Our target is the small subunit of acetolactate synthase from Eubacteriales.

Target sequence: MQKYILSVTVQNNAGVLARVSSLFGRRGYNIDSLTVSATTDPKVSRMSIIVQGDEPILEQIMKQLSKLEEVICVDHLQEEDSCCSELVFVKLKAEAGDVRDAIRQLCELYGAAIIESTERALIVELSEVPSRIDAFLDVISNFEVLEMSRSGVTAIEK

Starting nanobody, numbered sequentially along the chain: DVQLVESGGGLVQAGGSLRLSCAASGFTFSRYLMYWGRQAPGKGREWVSFITSLEGLAAYASSVKGRFTISRDNAKNTLYLQMNNLKPEDTALYYCAKGLRGQFTIENGSWGQGTQVTVSS

Structure prediction before any mutation:
Amino acid sequence: MQKYILSVTVQNNAGVLARVSSLFGRRGYNIDSLTVSATTDPKVSRMSIIVQGDEPILEQIMKQLSKLEEVICVDHLQEEDSCCSELVFVKLKAEAGDVRDAIRQLCELYGAAIIESTERALIVELSEVPSRIDAFLDVISNFEVLEMSRSGVTAIEK
Amino acid sequence: DVQLVESGGGLVQAGGSLRLSCAASGFTFSRYLMYWGRQAPGKGREWVSFITSLEGLAAYASSVKGRFTISRDNAKNTLYLQMNNLKPEDTALYYCAKGLRGQFTIENGSWGQGTQVTVSS
Repeated sequence: MQKYILSVTVQNNAGVLARVSSLFGRRGYNIDSLTVSATTDPKVSRMSIIVQGDEPILEQIMKQLSKLEEVICVDHLQEEDSCCSELVFVKLKAEAGDVRDAIRQLCELYGAAIIESTERALIVELSEVPSRIDAFLDVISNFEVLEMSRSGVTAIEK
Repeated sequence: DVQLVESGGGLVQAGGSLRLSCAASGFTFSRYLMYWGRQAPGKGREWVSFITSLEGLAAYASSVKGRFTISRDNAKNTLYLQMNNLKPEDTALYYCAKGLRGQFTIENGSWGQGTQVTVSS
């Protein structure tokens, strides 16, 4: 199983996200992440969809998406020809000073920021390529994670 | 069974150096964050340094940063701590530990029995 980056350009009409997501739900496709935001044209939105599968599954997904009236184009972005990034927030239990110190040092190693600090918790933020996010989360899981919020991948062709 | 065996401790004068080793077995060493902790007489345990599994990135408690260097040899399943410019306050039982998910606290690590470091003034 491989991960594929799809860039789906859509008309920014009411219900378009629901229509796209319903296609994936009805067909049972595996989605790792989906992000959507307006483009420079507020009438047009861009979705970045990370799907798991093989080439036949990818072709099937792209064909079905292209059939939707609101879909302007569907592009498969190659990793070597694209820039991608993801933002994550992680809230960590951090009451003891030595635990807080260890988290600070880890953040320095990965380029993450501590954006909130209370006596009981730290909230850290990292924006990086997905593989670096995954490496960070693997190490941070050694601490007590209270909650995590990942944005999902956004990608653009070079 | 996880087994961690520390060695290399001893008596050293202030300003001196020691190199600690931790031989690991019973788990896939290369997959885990490893760390050193210490416990001084009459005090609680504190973390000293950790090193990540794949990237080999090292972090240090502020009290030892710049003086101690952690390293690992995944082929030999061995963790090291080079301690330079030792101070009397570094006197402690030093132990290595395997990282556990959700368990990076001084209290919850899987530890070895430790190796004593005594720094005289």

Every structure and binding effect here comes from computation, and nothing has been measured.

## Mutant 1

We begin with L54S in the nanobody's CDR2 loop and T105S in CDR3. Neither original residue keeps a steady contact with the target.

Predicted affinity decreases, so the starting design remains our baseline. The mutant has no reliable binding pose, and the contacts don't explain the loss.

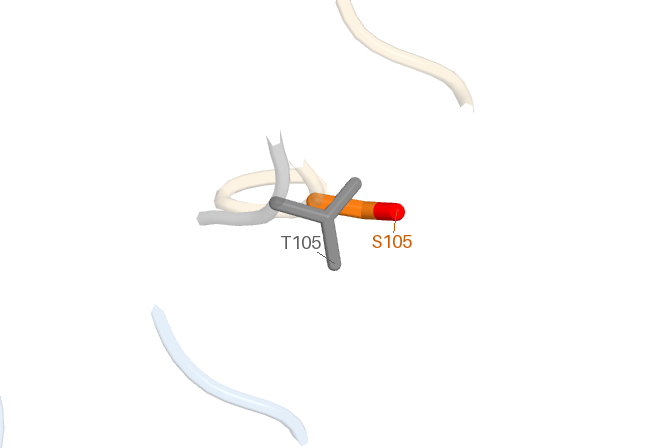
T105S has no target residue near enough to draw; close-ups show old side chains in gray, new ones in orange and target residues in blue. In every panel, a dashed line is a polar contact in that particular model; only those that persist from model to model count as bonds in the text.

## Mutant 2

Next come E55I, G102R, Q103H and F104Y. Binder Glu55 hydrogen-bonds to target Tyr110 and forms a salt bridge with target Arg132. The three CDR3 residues pair their backbone with the target's at Ser141 and Asn142, while the phenylalanine ring rests against target Ala102 and Phe143.

The modelled interface deteriorates, leaving the pose uncertain. Isoleucine cannot supply glutamate's polar bonds, which may matter, though the CDR3 changes could equally be responsible.

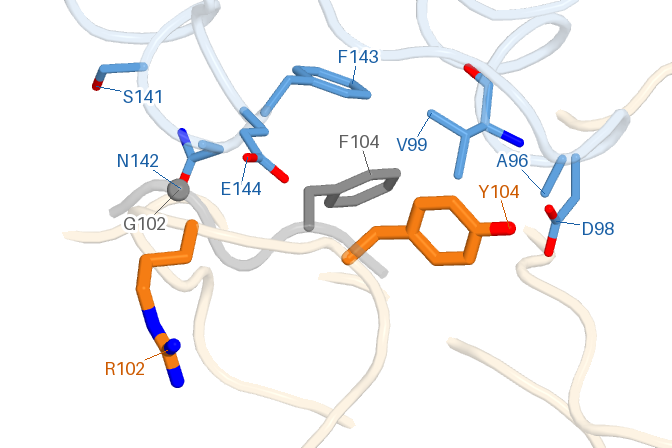
F104Y and G102R, overlaid on the baseline pose near target Val99, Ser141, Asn142 and Phe143.

## Mutant 3

Now take L33H, F50D, E55I and A58V. Binder Leu33, in CDR1, lies against target Asn142. In CDR2, Phe50 meets target Leu106, Glu55 bonds to target Tyr110 and Arg132, and Ala58 grazes target Leu109.

The result is a decrease in predicted affinity, with no dependable pose. Putting a charged aspartate against leucine is plausibly costly, as is giving up the salt bridge.

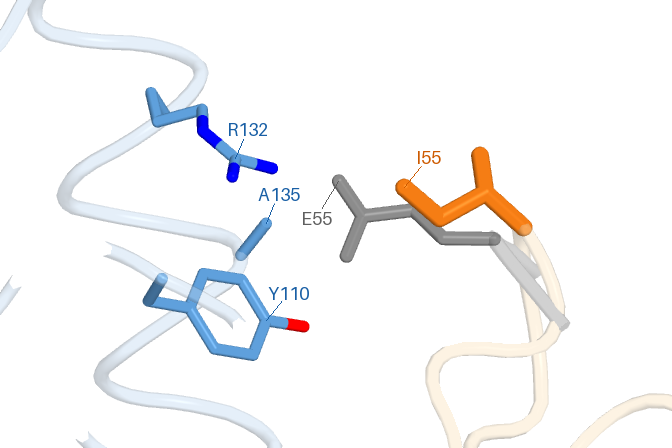
E55I, overlaid on the baseline pose beside target Tyr110, Arg132 and Ala135.

## Mutant 4

What about L33M with A58P? Again, the leucine sits against target Asn142, and the alanine just reaches target Leu109.

The modelled interface improves, and this becomes the baseline. Both new residues keep the same contacts. Methionine is more flexible and proline may stiffen CDR2, but nothing at the interface clearly accounts for the gain.

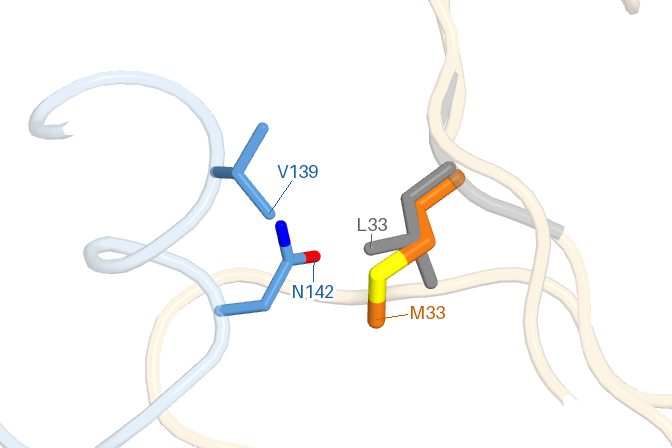
L33M beside target Val139 and Asn142.

## Mutant 5

Here we have M33N and A59W. Binder Met33 contacts target Asn142, while Ala59, in CDR2, brushes target Gln105 and Leu109.

Predicted affinity decreases sharply, and the nanobody cannot be placed with confidence. Tryptophan may be too large to sit against that target helix, although the shorter, polar residue at position 33 could contribute.

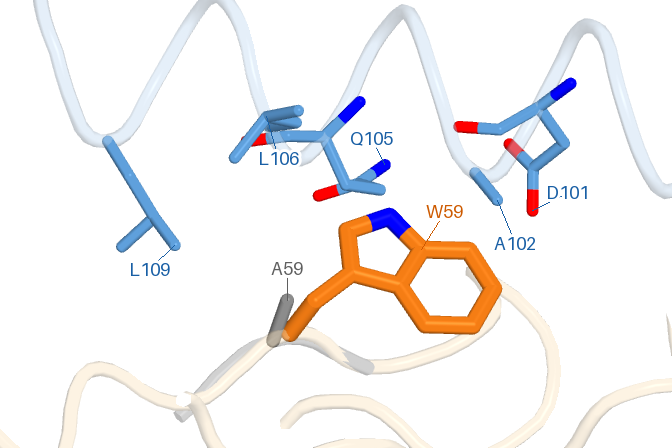
A59W, overlaid on the baseline pose near target Gln105, Leu106 and Leu109.

## Mutant 6

This mutant combines M33Q, T52D, P58A and G99K. Binder Met33 leans on target Asn142, and Thr52, in CDR2, on target Val139. The proline and glycine make glancing contact with target Leu109 and Asn142, respectively.

We see a large deterioration in the modelled interface, with no trustworthy pose. One suspect is the aspartate, whose charge would face a hydrophobic valine close to the target's acidic Asp138.

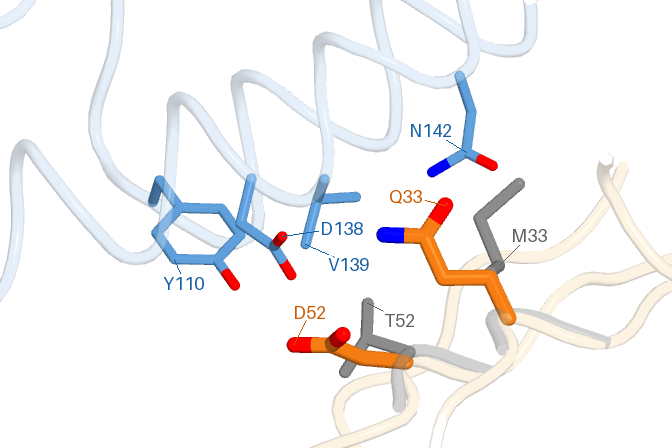
M33Q and T52D, overlaid on the baseline pose near target Asp138, Val139 and Asn142.

## Mutant 7

Consider S53K and A59M, both in CDR2. The serine lightly touches target Asp138, and the alanine target Gln105 and Leu109.

Predicted affinity decreases steeply, and the pose is unreliable. You might expect lysine to pair with the aspartate, but we have no evidence that it does. Extra bulk at binder position 59 is again a possible cause.

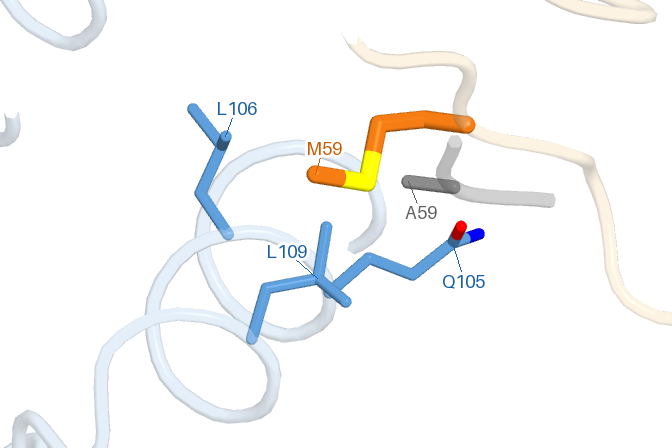
A59M with target Gln105, Leu106 and Leu109.

## Mutant 8

Now a single mutation in CDR3, L100E. The leucine only grazes target Asn142.

Predicted affinity increases, and we carry the glutamate into the baseline. It makes only light contact with target Ser141 and Asn142. Elsewhere, binder Phe50 gains packing against target Leu109, and framework Ser62 hydrogen-bonds to target Asp101. Perhaps a polar residue suits this polar edge and lets the whole nanobody settle differently.

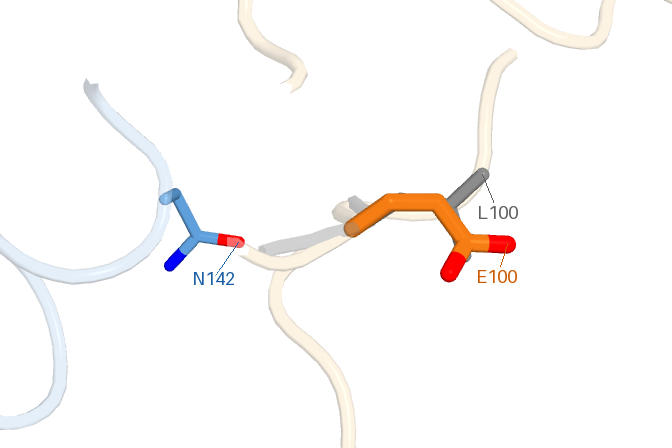
L100E next to target Asn142.

## Mutant 9

Let's look at F50L, L54K, G99W and F104I. Binder Phe50 contacts target Leu106 and Leu109, while the leucine and glycine skim target Asp138 and Asn142, respectively. Binder Phe104 rests on target Ala102 and Phe143 and shares a backbone bond with target Asn142.

Predicted affinity is essentially unchanged, so the baseline stays. The lysine forms a salt bridge with target Asp138, and the tryptophan bonds to the backbone of target Asn142 and packs against that residue and Phe143. However, the isoleucine trades the phenylalanine's contacts for target Glu144, binder Leu50 reaches only target Leu106, and framework Ser62 and Lys65 lose their polar bonds. Gains and losses appear to cancel.

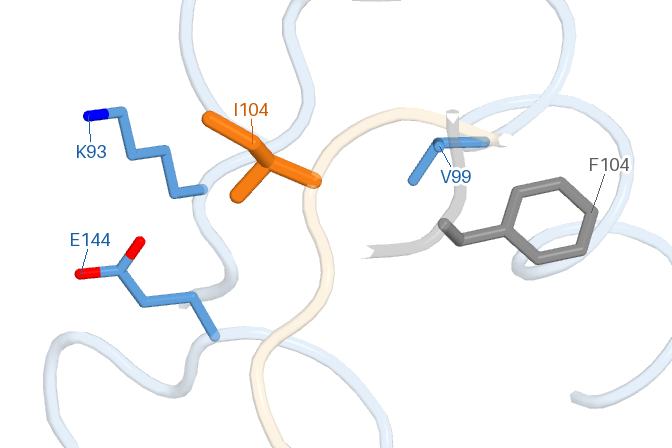
F104I near target Lys93, Val99 and Glu144, with the old binder overlaid on the new pose.

## Mutant 10

Our next set is A59L, R101Y, G102Y and F104L. In this baseline, binder Ala59 lies against target Leu109. The arginine brushes target Ser141 and Asn142, the glycine bonds to their backbone, and the phenylalanine contacts target Ala102, Asn142 and Phe143.

The modelled interface deteriorates severely, and no clear pose emerges. Enlarging two small interface residues could cause crowding, and losing the aromatic ring at position 104 may add to the cost.

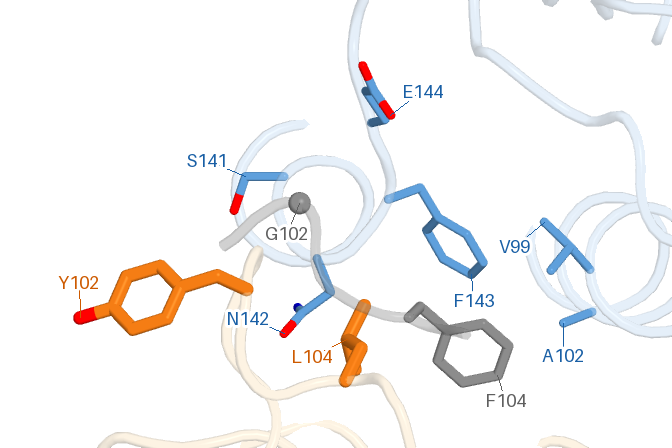
F104L and G102Y, overlaid on the baseline pose near target Ala102, Ser141, Asn142 and Phe143.

## Mutant 11

Take L54N with Q103I. The leucine scarcely reaches target Asp138, and the glutamine makes a backbone bond with target Asn142.

Here predicted affinity decreases. The isoleucine keeps the backbone bond, and the asparagine even adds hydrogen bonds to target Tyr110, Asp138 and the backbone of Ala135. But binder Phe50 leaves target Leu109, and binder Ser62 and Gly102 lose their bonds to target Asp101 and Asn142, respectively. The local gains may come at the expense of the wider fit.

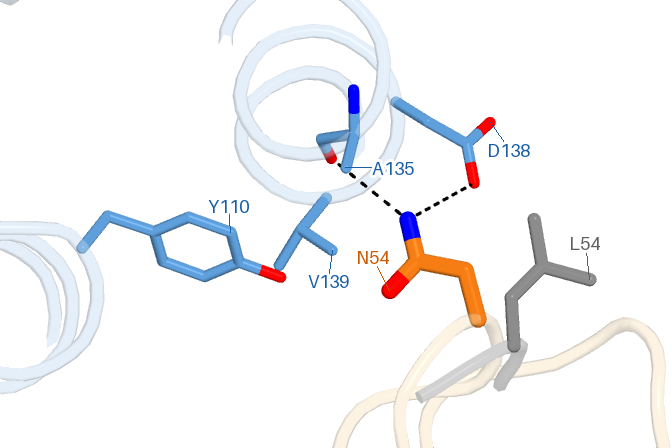
L54N among target Tyr110, Ala135, Asp138 and Val139.

## Mutant 12

Now S53K joins G102S, Q103H and F104Y. The original serine grazes target Asp138. The CDR3 trio pairs with the backbone of target Ser141 and Asn142, with its ring against target Ala102 and Phe143.

There is a large decrease in predicted affinity, and the placement is uncertain. Replacing glycine may strain the loop, and tyrosine's hydroxyl may suit the hydrophobic patch poorly, but we cannot separate these effects.

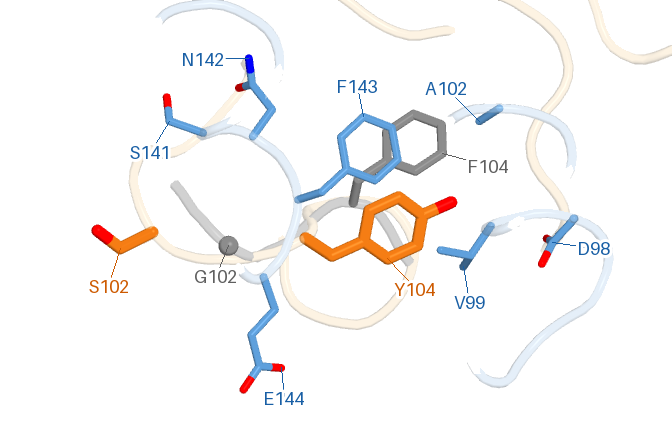
F104Y and G102S near target Ala102, Ser141, Asn142 and Phe143.

## Mutant 13

Here M33L and P58A restore starting residues, alongside T105S and I106M in CDR3. Binder Met33 contacts target Asn142, the proline and threonine just reach target Leu109 and Val99, respectively, and the isoleucine has no steady partner.

The modelled interface improves, and all four mutations enter the baseline. Binder Ser105 now hydrogen-bonds to target Asp98, while contacts at the other three positions are unchanged. That bond is a plausible contributor. Remember, though, that T105S also appears in mutant 1, where predicted affinity decreases, so the accompanying residues seem to matter.

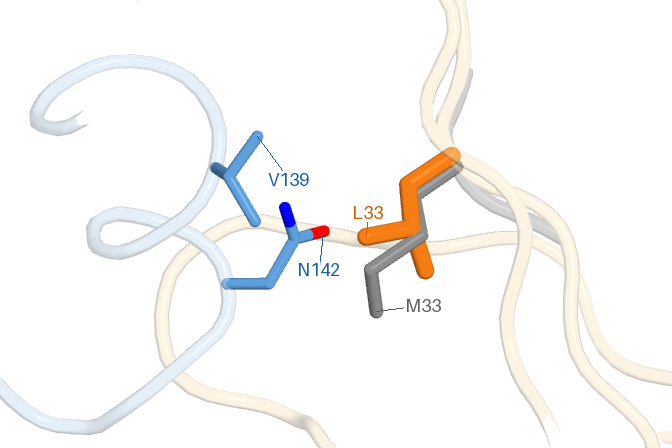
M33L beside target Val139 and Asn142.

## Mutant 14

These mutations all fall in CDR3: E100F, R101S, G102E and F104R. The glutamate, glycine and phenylalanine use their backbones to bond with target Asn142, which the arginine only brushes. The glycine also bonds to target Ser141, and the ring covers target Ala102 and Phe143.

Predicted affinity decreases greatly. Binder Phe100 takes over that hydrophobic patch, but the new serine and arginine find no steady partners, and binder Glu102 sits near target Glu144. Hydrogen bonds to target Asp98 and Asn142 disappear. Charge repulsion and a rearranged loop are likely contributors.

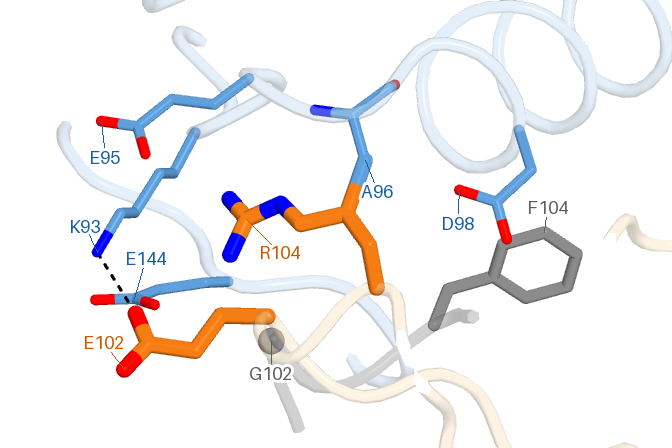
G102E and F104R near target Lys93, Asp98 and Glu144, with the old binder overlaid on the new pose.

## Mutant 15

What about G99N alone? This CDR3 glycine makes only slight contact with target Asn142.

The modelled interface deteriorates. The new amide does hydrogen-bond to target Asn142, and binder Arg101 gains a bond to target Ser141. Yet binder Trp47 and Glu100 lose their backbone bonds to target Asp98 and Asn142, respectively, and binder Leu57 comes off target Leu109. Accommodating the side chain seems to cost more than its bonds return.

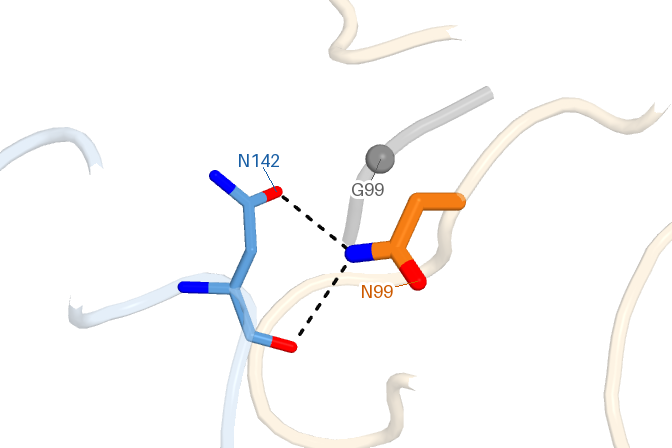
G99N next to target Asn142.

## Mutant 16

Consider T52Y, R101S, Q103N and S105H. The threonine sits against target Val139, and the arginine skims target Ser141 and Asn142. The glutamine shares a backbone bond with target Asn142, and the serine bonds to target Asp98.

Predicted affinity decreases markedly, leaving no dependable pose. Tyrosine may overfill the space beside the valine, and histidine may fail to reproduce serine's bond.

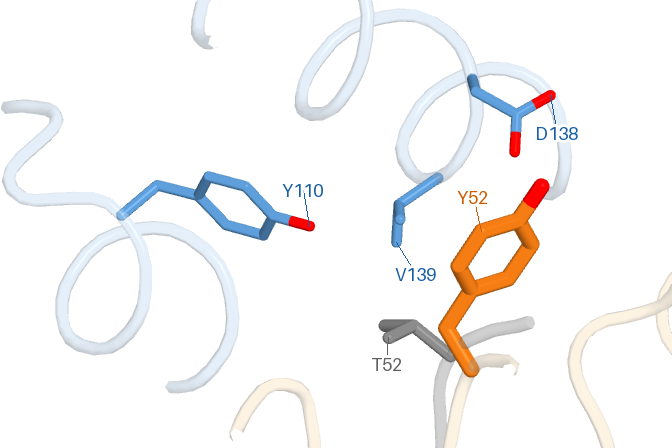
T52Y, overlaid on the baseline pose near target Tyr110, Asp138 and Val139.

## Mutant 17

Now take G102K by itself. The glycine's backbone bonds to the backbone of target Ser141 and Asn142.

The modelled interface deteriorates sharply. Lysine keeps only the bond to target Ser141, and binder Trp47 and Ser105 lose their bonds to target Asp98. Glycine probably permits a close approach or a backbone shape that side chains hinder, which fits every mutant that replaces it.

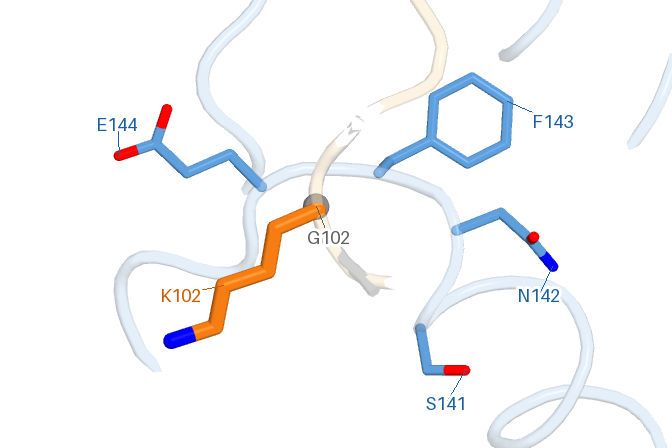
G102K beside target Ser141, Asn142, Phe143 and Glu144.

## What this target wants

The best design is mutant 13, which differs from the start by L100E, T105S and I106M. Its predicted affinity is far higher, and its interface is modelled with confidence.

Its sequence is: DVQLVESGGGLVQAGGSLRLSCAASGFTFSRYLMYWGRQAPGKGREWVSFITSLEGLAAYASSVKGRFTISRDNAKNTLYLQMNNLKPEDTALYYCAKGERGQFSMENGSWGQGTQVTVSS

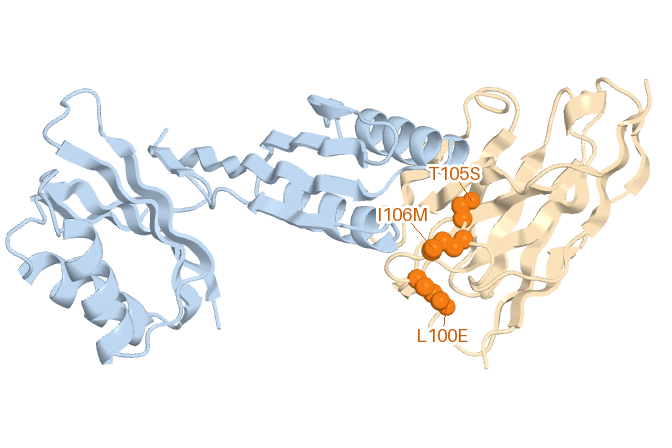
The final complex, with the target in pale blue, the binder in pale orange and side chains that differ from the start as orange spheres.

The predictions favor a CDR3 whose backbone pairs with target Ser141 and Asn142. On the binder, that means glycine at 102, backbone bonds from Gln103 and Phe104, and glutamate over leucine at 100. The Phe104 ring covers target Ala102 and Phe143, while a small hydroxyl side chain at binder position 105 reaches target Asp98.

They also favor hydrophobic packing against the target's helices: binder Trp47 along the stretch from target Asp98 to Gln105, and binder Phe50 and Leu57 over target Leu106, Leu109 and Tyr110. The binder's compact Thr52 meets target Val139, and its Leu33 meets target Asn142. Polar partners complete the site, with binder Glu55 and Lys65 opposite target Arg132 and Glu108, respectively, and binder Ser62 bonding to target Asp101 and Gln105.

The clearest thing to avoid is replacing binder Gly102. Bulk at binder position 59 and charge or bulk at 52 also look unfavorable, although that evidence comes only from combined mutations. And the predictions tend to favor preserving this whole network over adding a local hydrogen bond that disturbs it.